Scientist: An isoleucine sits near the end of a helix in this HTH arsR-type domain-containing protein, a hydrophobic residue among charged neighbours. I have that target and an antibody Fv.

Target: MDAQQRNQLAALFHALADPTRLQILEHLKIGEHKVKDLTEHLGLAQSTVSAHLACLRDSELVSVRTQGRASMYSLNDSPQLEQVLSKAGELSRPGITAHHWNEQHPHAEAEK

Starting Fv: VH: QVQLQQSGPRLVRPSQTLSLTCAISGDSITNEKAIWSWIRQSPSRGLEWLGRTFGYPWVHNDYAVSVKSRITVNPDTSRNQFTLQLNSVTPEDTALYYCARTERASPRRKNRKFYWGQGTLVTVSS VL: QSALTQPASVSGSPGQSITISCTGTSSDIGDYDYVSWYQQHPDKAPKVLLYEVSKRPSGVSSRFSGSKSGNTASLTISGLQAEDQADYHCSSSPKPFELVFGGGTKLTVL

Co-folded model of the target and the binder:
Amino acid sequence: MDAQQRNQLAALFHALADPTRLQILEHLKIGEHKVKDLTEHLGLAQSTVSAHLACLRDSELVSVRTQGRASMYSLNDSPQLEQVLSKAGELSRPGITAHHWNEQHPHAEAEK
Amino acid sequence: QVQLQQSGPRLVRPSQTLSLTCAISGDSITNEKAIWSWIRQSPSRGLEWLGRTFGYPWVHNDYAVSVKSRITVNPDTSRNQFTLQLNSVTPEDTALYYCARTERASPRRKNRKFYWGQGTLVTVSS
Amino acid sequence: QSALTQPASVSGSPGQSITISCTGTSSDIGDYDYVSWYQQHPDKAPKVLLYEVSKRPSGVSSRFSGSKSGNTASLTISGLQAEDQADYHCSSSPKPFELVFGGGTKLTVL
């Protein structure tokens, strides 16, 4: 894996490394959502959800289209992403990931 | 070709648990396009969606509000099937139960496929 | 009680065209294009006729067509045949995580 491939893979994992963004992807797996519907399901402010959607869109994980006055977000079809998320779920274990995350990522505290 | 084969008891006593199985052939329960659902039909209520699952562990199930406190839908990847459990049944749960495979809507998908099981008439009575 | 309103029955003669309506709210039908139509003969499972308002799966006759205007979706059956006598159901997915059905329409071919 060359340096460009490492940077691209790191950018993908950065887009996925947020509990709220993972929750958004879970809802969009079901089907298209209006931003309003996502905010209602997540119990979060619209500005927070919109920022996460922008991050996911910039990483090409989701797409947006207009239907009437609503912006409709959808999960891009990717068998590879489905396999990555499924295998990451199998790999993860309670306690180990959370402990290393808290020690290695002080930005998580700044967001409190 | 996808086929859905249902099995389970046809008579259940009030307060017991209704359990049905939907076996899948010609597709995998882990198919990323598929949504696996249970639907029931009665003369008084018509068709009624009960809930759905994906075969992936990272996606939660959803259930209809009317049954949410009593229902569980479980995928079984080792047997390529999914189950319905409906607890604390009453005669109002008497219905023809269907399992179904649908696909999520997607702008790029040109031909969505829908499959229904054969139906199982479940009677809840003493 | 059904979330979508359909007429209880409709009738027509062989060769005629008939239309079955399915009415909901803007959140059920108006805002989303996820209306499906199903044909159900006695003692059989429902069969999909249309999805996404007007799209036909492979093997479904072009005699079946669909449209949507405002909060009402419509199934039109042209050139009625005796075998079209069945129950017809509509559904909508007003939120992608739920599925709601109409009460059904009994079509009688006279």
């Amino acid at each position: 894996m060359d340096a460009q491939q490492r940077n691209q893979l790191a950018a993908l994992f950065h887009a996925l490394a947020d509990p709220t963004r993972l929750q958004i992807l879970e809802h969009l797996k079901i089907g298209e959502h209006k931003v309003k519907d996502l905010t209602e399901h997540l119990g979060l402010a619209q500005s927070t959800v919109s920022a996460h959607l922008a991050c996911l869109r910039d990483s090409e994980l989701v797409s947006v289209r207009t239907q009437g006055r609503a912006s409709m977000y959808s999960l891009n079809d990717s068998p590879q992403l489905e396999q990555v998320l499924s295998k990451a779920g199998e790999l993860s274990r309670p306690g180990i990931t959370a402990h290393h995350w808290n020690e290695q990522h002080p930005h998580a505290e700044a967001e409190k | 070709q996808v086929q859905l084969q249902q099995s389970g008891p046809r008579l259940v006593r009030p307060s017991q648990t209704l359990s049905l199985t939907c076996a899948i052939s010609g597709d995998s329960i882990t198919n990323e396009k598929a949504i696996w659902s249970w639907i029931r039909q009665s003369p008084s209520r018509g068709l009624e969606w009960l809930g759905r699952t994906f075969g992936y562990p990272w996606v939660h199930n959803d259930y209809a509000v009317s049954v949410k406190s009593r229902i569980t839908v479980n995928p079984d990847t080792s047997r390529n099937q999914f189950t319905l459990q409906l607890n604390s049944v009453t005669p109002e749960d008497t219905a023809l139960y269907y399992c179904a495979r649908t696909e999520r809507a997607s702008p790029r998908r040109k031909n969505r496929k829908f499959y229904w099981g054969q139906g199982t008439l479940v009677t809840v009575s003493s | 009680q059904s979330a979508l309103t359909q007429p209880a029955s409709v009738s027509g003669s062989p060769g005629q065209s008939i239309t079955i309506s399915c009415t909901g709210t803007s959140s059920d039908i108006g805002d989303y294009d996820y209306v499906s139509w199903y044909q159900q003969h006695p003692d059989k499972a429902p069969k999909v006729l249309l999805y996404e308002v007007s799209k036909r799966p492979s093997g479904v006759s072009s005699r079946f067509s669909g449209s949507k205007s405002g909060n009402t979706a419509s199934l039109t059956i042209s050139g009625l045949q005796a075998e079209d006598q069945a129950d017809y159901h509509c559904s909508s997915s007003p939120k992608p995580f739920e599925l709601v059905f109409g009460g059904g329409t009994k079509l009688t071919v006279l």

How should I read the comparisons?

Colleague: Every structure and outcome here is computed, and none has been confirmed by experiment. Numbering is sequential along each chain, with no antibody scheme. Binder residues carry VH or VL, and the others belong to the target. The starting Fv has no reliably predicted placement.

Scientist: What does VH Pro57→Asn do in CDR-H2?

Colleague: It comes out ahead in the prediction and becomes the running best. The Fv now has a defined pose, with the asparagine just grazing target Leu85, Ser86 and Glu90. Such light contact explains little, so the benefit may come from releasing proline's constraint on the loop.

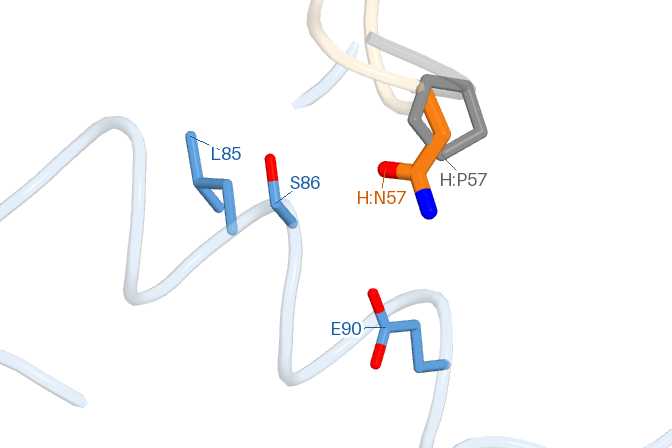
VH Pro57→Asn, with the old side chain gray, the new one orange, and target Leu85, Ser86 and Glu90 blue. Throughout, dashed lines are the polar contacts of just the one model drawn; the text follows the consensus of the predictions, so the two can differ.

Scientist: And VH Arg52→Glu, in the same loop?

Colleague: Predicted affinity falls sharply, so arginine stays. It rests against target Ile30, whereas with glutamate the Fv can no longer be placed with confidence. The replacement both shortens the side chain and reverses its charge near an acidic stretch of the target, and either could matter.

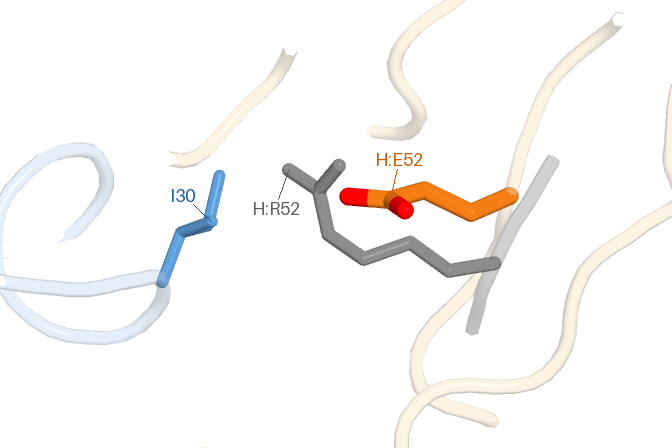
VH Arg52→Glu with target Ile30.

Scientist: How does VL Pro96→Thr fare in CDR-L3?

Colleague: Predicted affinity rises, and threonine joins the running best. Proline lies against target Ile30, Gly31 and His33, while threonine only brushes Ile30 in this model. However, VL Tyr32 and VL Lys95 now meet Asp37, and that lysine forms a salt bridge with Glu40. A less constrained loop may let these residues settle better.

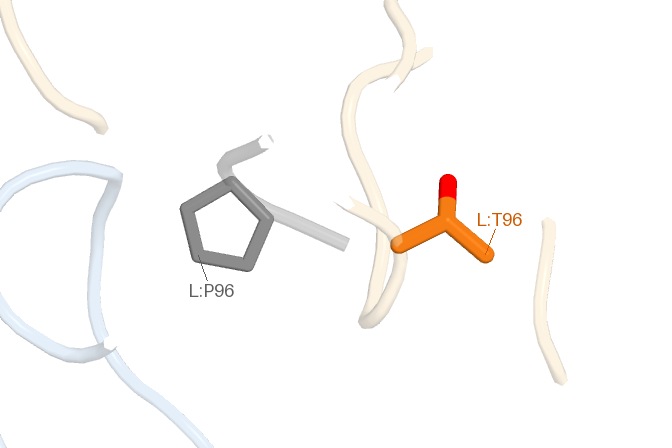
VL Pro96→Thr, with the old binder superimposed on the new pose.

Scientist: What about its neighbour, VL Phe97→Asn?

Colleague: The prediction is about level, and phenylalanine is kept. Its ring contacts target His27, Ile30 and His41, while asparagine just skims Ile30 and His33. Hydrogen bonds from VH Asn57 to the Ser86 backbone and from VL Tyr32 to the Lys34 backbone also go. The contacts don't explain why this costs so little.

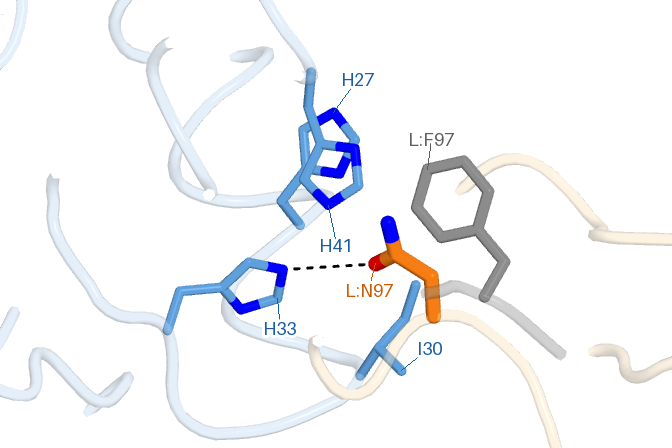
VL Phe97→Asn with target His27, Ile30, His33 and His41.

Scientist: Back in CDR-H2, what follows from VH Val59→Asn?

Colleague: That step comes out behind in the prediction and is dropped. Valine sits against target Lys29, but asparagine hardly engages it or Glu26. The VH Glu32 backbone loses its hydrogen bond to Lys29, and new bonds elsewhere apparently don't compensate. A nonpolar group probably suits the hydrocarbon stem of that lysine better than an amide does.

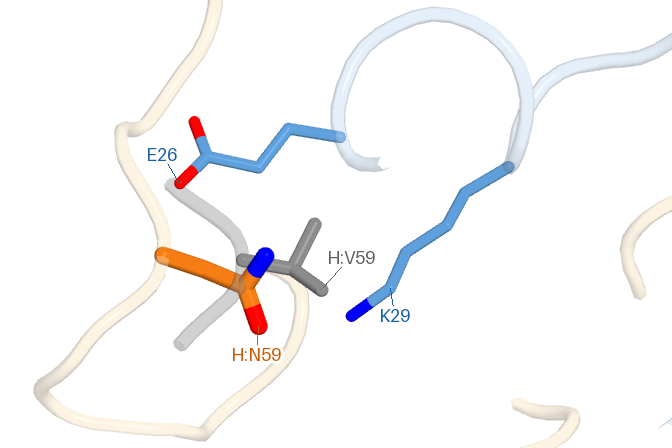
VH Val59→Asn with target Glu26 and Lys29.

Scientist: What happens with VL Lys95→Ile in CDR-L3?

Colleague: Predicted affinity holds steady, so lysine remains. Isoleucine keeps the contact with target Asp37 and gives up the Glu40 salt bridge, while its backbone bonds to His41 in place of His33. The bridge may be worth little overall, as is common when water competes for the charges.

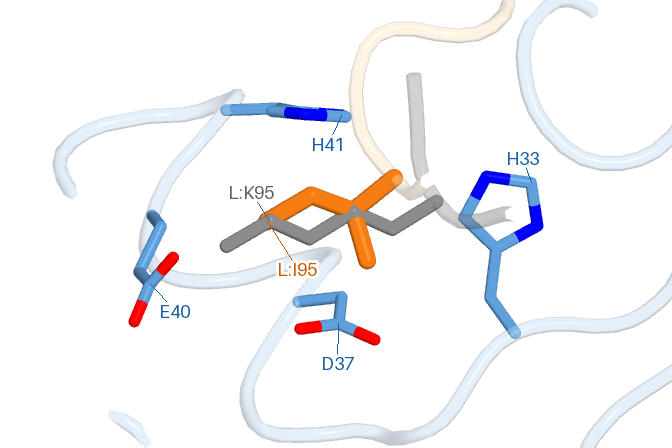
VL Lys95→Ile with target His33, Asp37, Glu40 and His41.

Scientist: And an aromatic there, VL Lys95→Tyr?

Colleague: It ties in the prediction, leaving the running best unchanged. Tyrosine leans on target His33 and Asp37, without lysine's salt bridge or backbone hydrogen bond. All three side chains reach Asp37, which suggests that covering this spot matters more than charge.

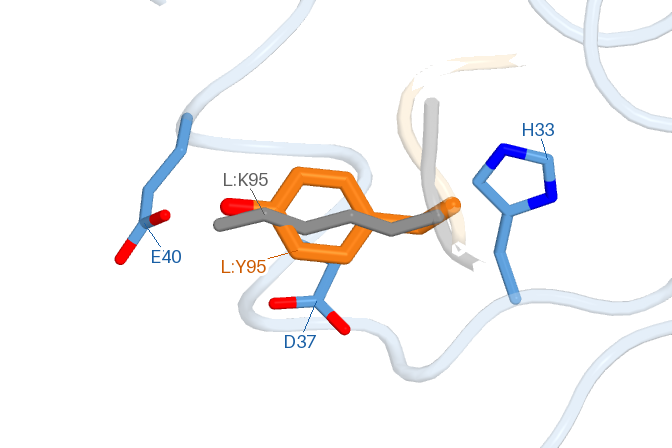
VL Lys95→Tyr with target His33, Asp37 and Glu40.

Scientist: Where does VH Tyr56→Leu, in CDR-H2, land?

Colleague: Far ahead in the prediction, and it is carried forward. Tyrosine presses against target Glu82 and Ser86, whereas leucine only grazes Lys29 and Glu82. Hydrogen bonds appear elsewhere: VH Ser106 to Asp77, VL Tyr34 to the backbone of target Glu32, and the VL Lys95 backbone to His41. Meanwhile VH Trp58 lets go of Glu82, and VH Glu32 of Pro79. Since leucine itself touches so little, I infer that removing the bulky ring lets the whole Fv seat differently.

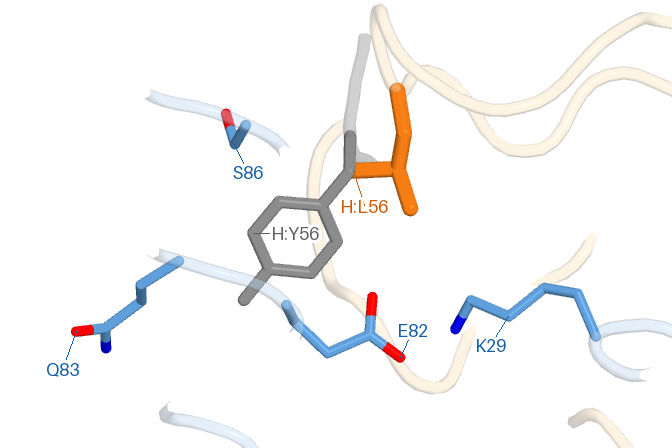
VH Tyr56→Leu with target Lys29, Glu82, Gln83 and Ser86.

Scientist: On that background, what does VH Val59→Ala do?

Colleague: Predicted affinity falls, and valine stays. Alanine loses the contact with target Lys29 and scarcely reaches Glu26, and the bond from VH Ser106 to Asp77 disappears. Taken with the asparagine result, this suggests the position needs both nonpolar character and enough bulk to meet Lys29.

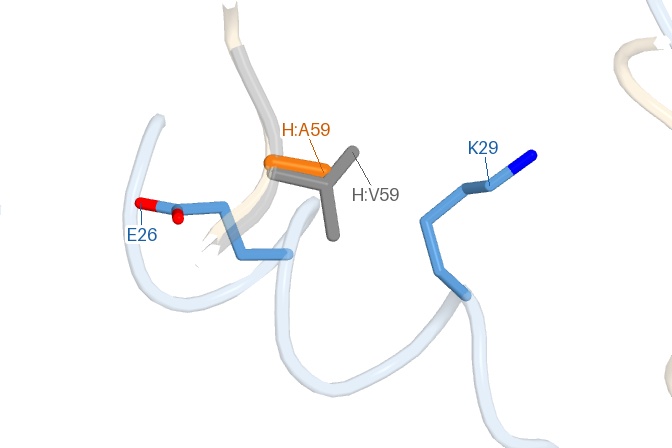
VH Val59→Ala with target Glu26 and Lys29.

Scientist: How about VH Asn57→His, nearby?

Colleague: Histidine comes out behind in the prediction and is set aside. In the running best, asparagine nestles against target Ser86 and Gly89 and hydrogen-bonds to the Ser86 backbone. Histidine retains only the Gly89 contact. The compact amide probably fits against this helix in a way the ring cannot.

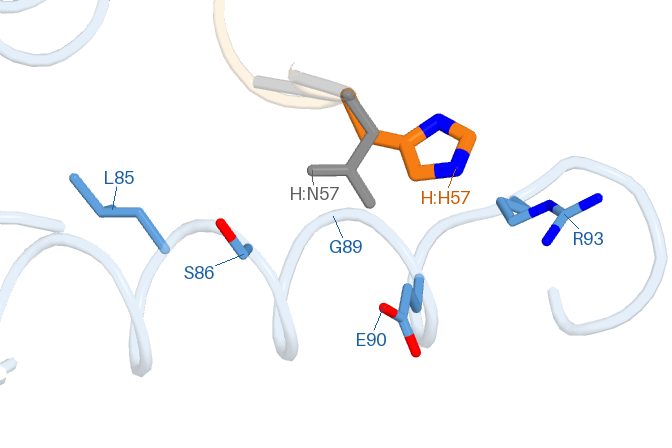
VH Asn57→His with target Leu85, Ser86, Gly89, Glu90 and Arg93.

Scientist: In CDR-H1, what comes of VH Glu32→Tyr?

Colleague: There is no real change in predicted affinity, so glutamate is retained. Both residues touch target Glu82 and bond to Lys29 through their backbone. Tyrosine also spreads over Asp77, Ser78 and Pro79, and VH Trp58 regains Glu82, but VH Ser106 loses its bond to Asp77. These changes may offset each other.

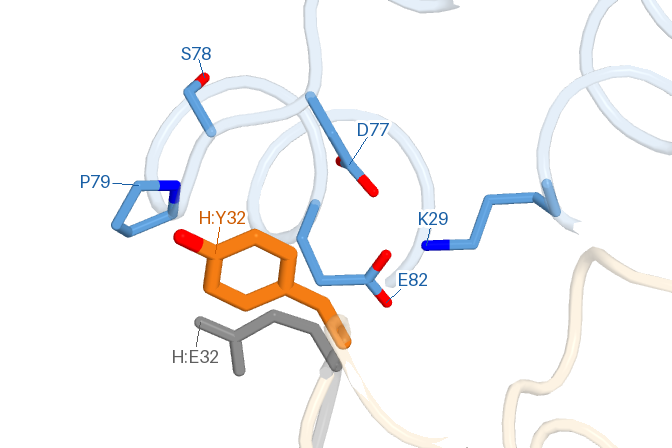
VH Glu32→Tyr with target Lys29, Asp77, Ser78, Pro79 and Glu82.

Scientist: And VL Tyr32→Asn, in CDR-L1?

Colleague: The two are roughly even in the prediction, and tyrosine stays. It contacts target His33, Lys34, Asp37 and Met72, with hydrogen bonds to Asp37 and the Lys34 backbone. Asparagine makes no lasting contact, and VL Asp31 loses its salt bridge to Lys34. Compensation may come at target Ile30, which gains contact with VH Ile35 and a backbone hydrogen bond with VH Ala105.

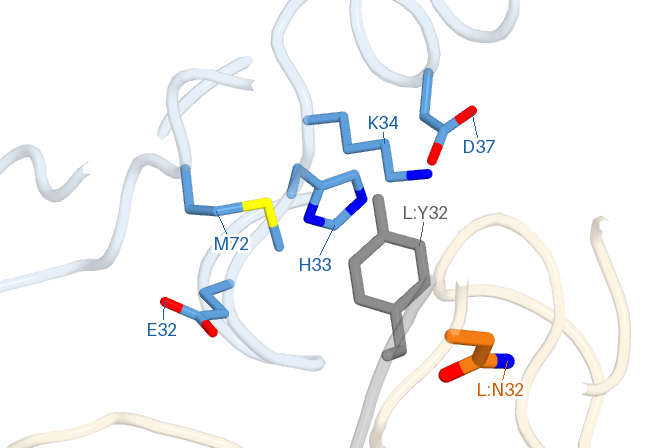
VL Tyr32→Asn with target Glu32, His33, Lys34, Asp37 and Met72.

Scientist: What is the effect of VH His60→Tyr in CDR-H2?

Colleague: It comes out far behind in the prediction, so histidine is kept. Both rings lie against target Glu26 and His27, but only histidine hydrogen-bonds to Glu26, through side chain and backbone alike. VL contacts shift too, with VL Phe97 taking over from VL Thr96 at Ile30. The longer tyrosine probably cannot reproduce the bonding geometry and disturbs the pose.

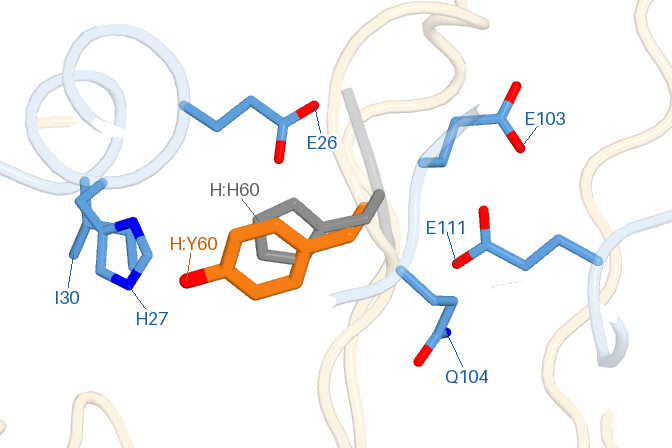
VH His60→Tyr, with the old binder superimposed on the new pose and target residues including Glu26, His27 and Ile30.

Scientist: How does VL Thr96→Gly compare in CDR-L3?

Colleague: Predicted affinity barely moves, and threonine remains. In the running best it touches target Ile30, Gly31 and His33 and bonds to the backbone of target Glu32. Glycine instead makes a backbone hydrogen bond to His33, while VL Phe97 gains contacts. That fits the idea that the earlier gain here comes mainly from removing proline.

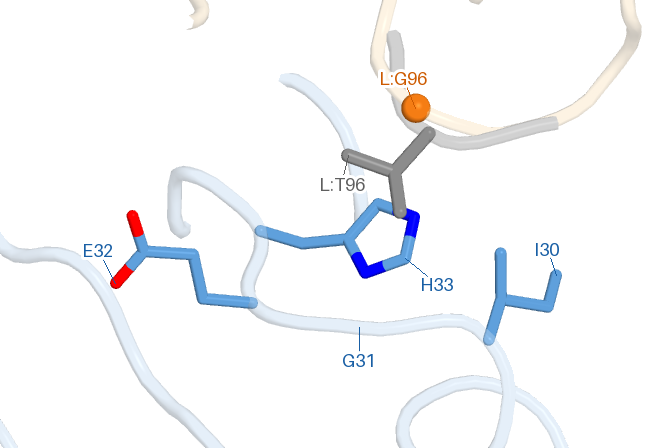
VL Thr96→Gly with target Ile30, Gly31, Glu32 and His33.

Scientist: What about VH Ser106→Lys in CDR-H3?

Colleague: This step is neutral in the prediction and isn't adopted. Serine's hydrogen bond to target Asp77 gives way to a lysine salt bridge, but VH Arg104 loses its own bridge to that aspartate, and the like-charged VH Glu32 ends up close to it. One partner seems simply to displace another.

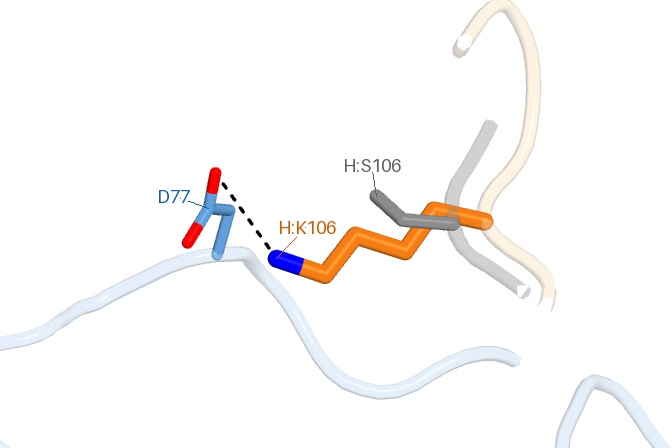
VH Ser106→Lys with target Asp77.

Scientist: Which design is best overall?

Colleague: The one combining VH Pro57→Asn, VL Pro96→Thr and VH Tyr56→Leu. It comes out far ahead of the start in the prediction, with a confidently modelled interface.

Its sequence: VH: QVQLQQSGPRLVRPSQTLSLTCAISGDSITNEKAIWSWIRQSPSRGLEWLGRTFGLNWVHNDYAVSVKSRITVNPDTSRNQFTLQLNSVTPEDTALYYCARTERASPRRKNRKFYWGQGTLVTVSS VL: QSALTQPASVSGSPGQSITISCTGTSSDIGDYDYVSWYQQHPDKAPKVLLYEVSKRPSGVSSRFSGSKSGNTASLTISGLQAEDQADYHCSSSPKTFELVFGGGTKLTVL

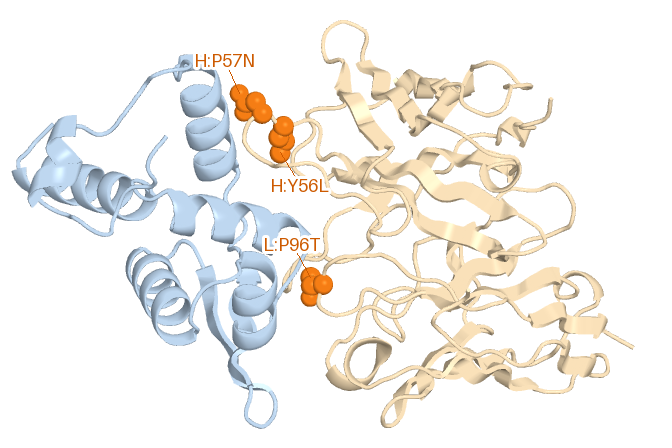
The whole final complex, with the target pale blue, the binder pale orange and the side chains that differ from the start as orange spheres.

Scientist: So what does this target want from a binder?

Colleague: The predictions favor a close fit between CDR-H2 and the target helix around Glu26, Lys29 and Ile30. That means VH His60 hydrogen-bonding to Glu26, nonpolar VH Val59 against Lys29, and the long, positive VH Arg52 against Ile30. The small amide of VH Asn57 suits the Ser86 backbone, and leucine is preferred to tyrosine at VH position 56. VH Phe54 and VH Trp58 add aromatic contacts, though no replacement tests them.

VL covers the region from Ile30 to His41 more tolerantly, accepting lysine, isoleucine or tyrosine at VL position 95 and threonine or glycine at VL position 96. Extra contact or another positive charge near Asp77 brings no predicted gain. The predictions favor avoiding proline at VH 57 and VL 96, histidine at VH 57, a smaller or polar residue at VH 59, and above all glutamate at VH 52 and tyrosine at VH 56 or VH 60.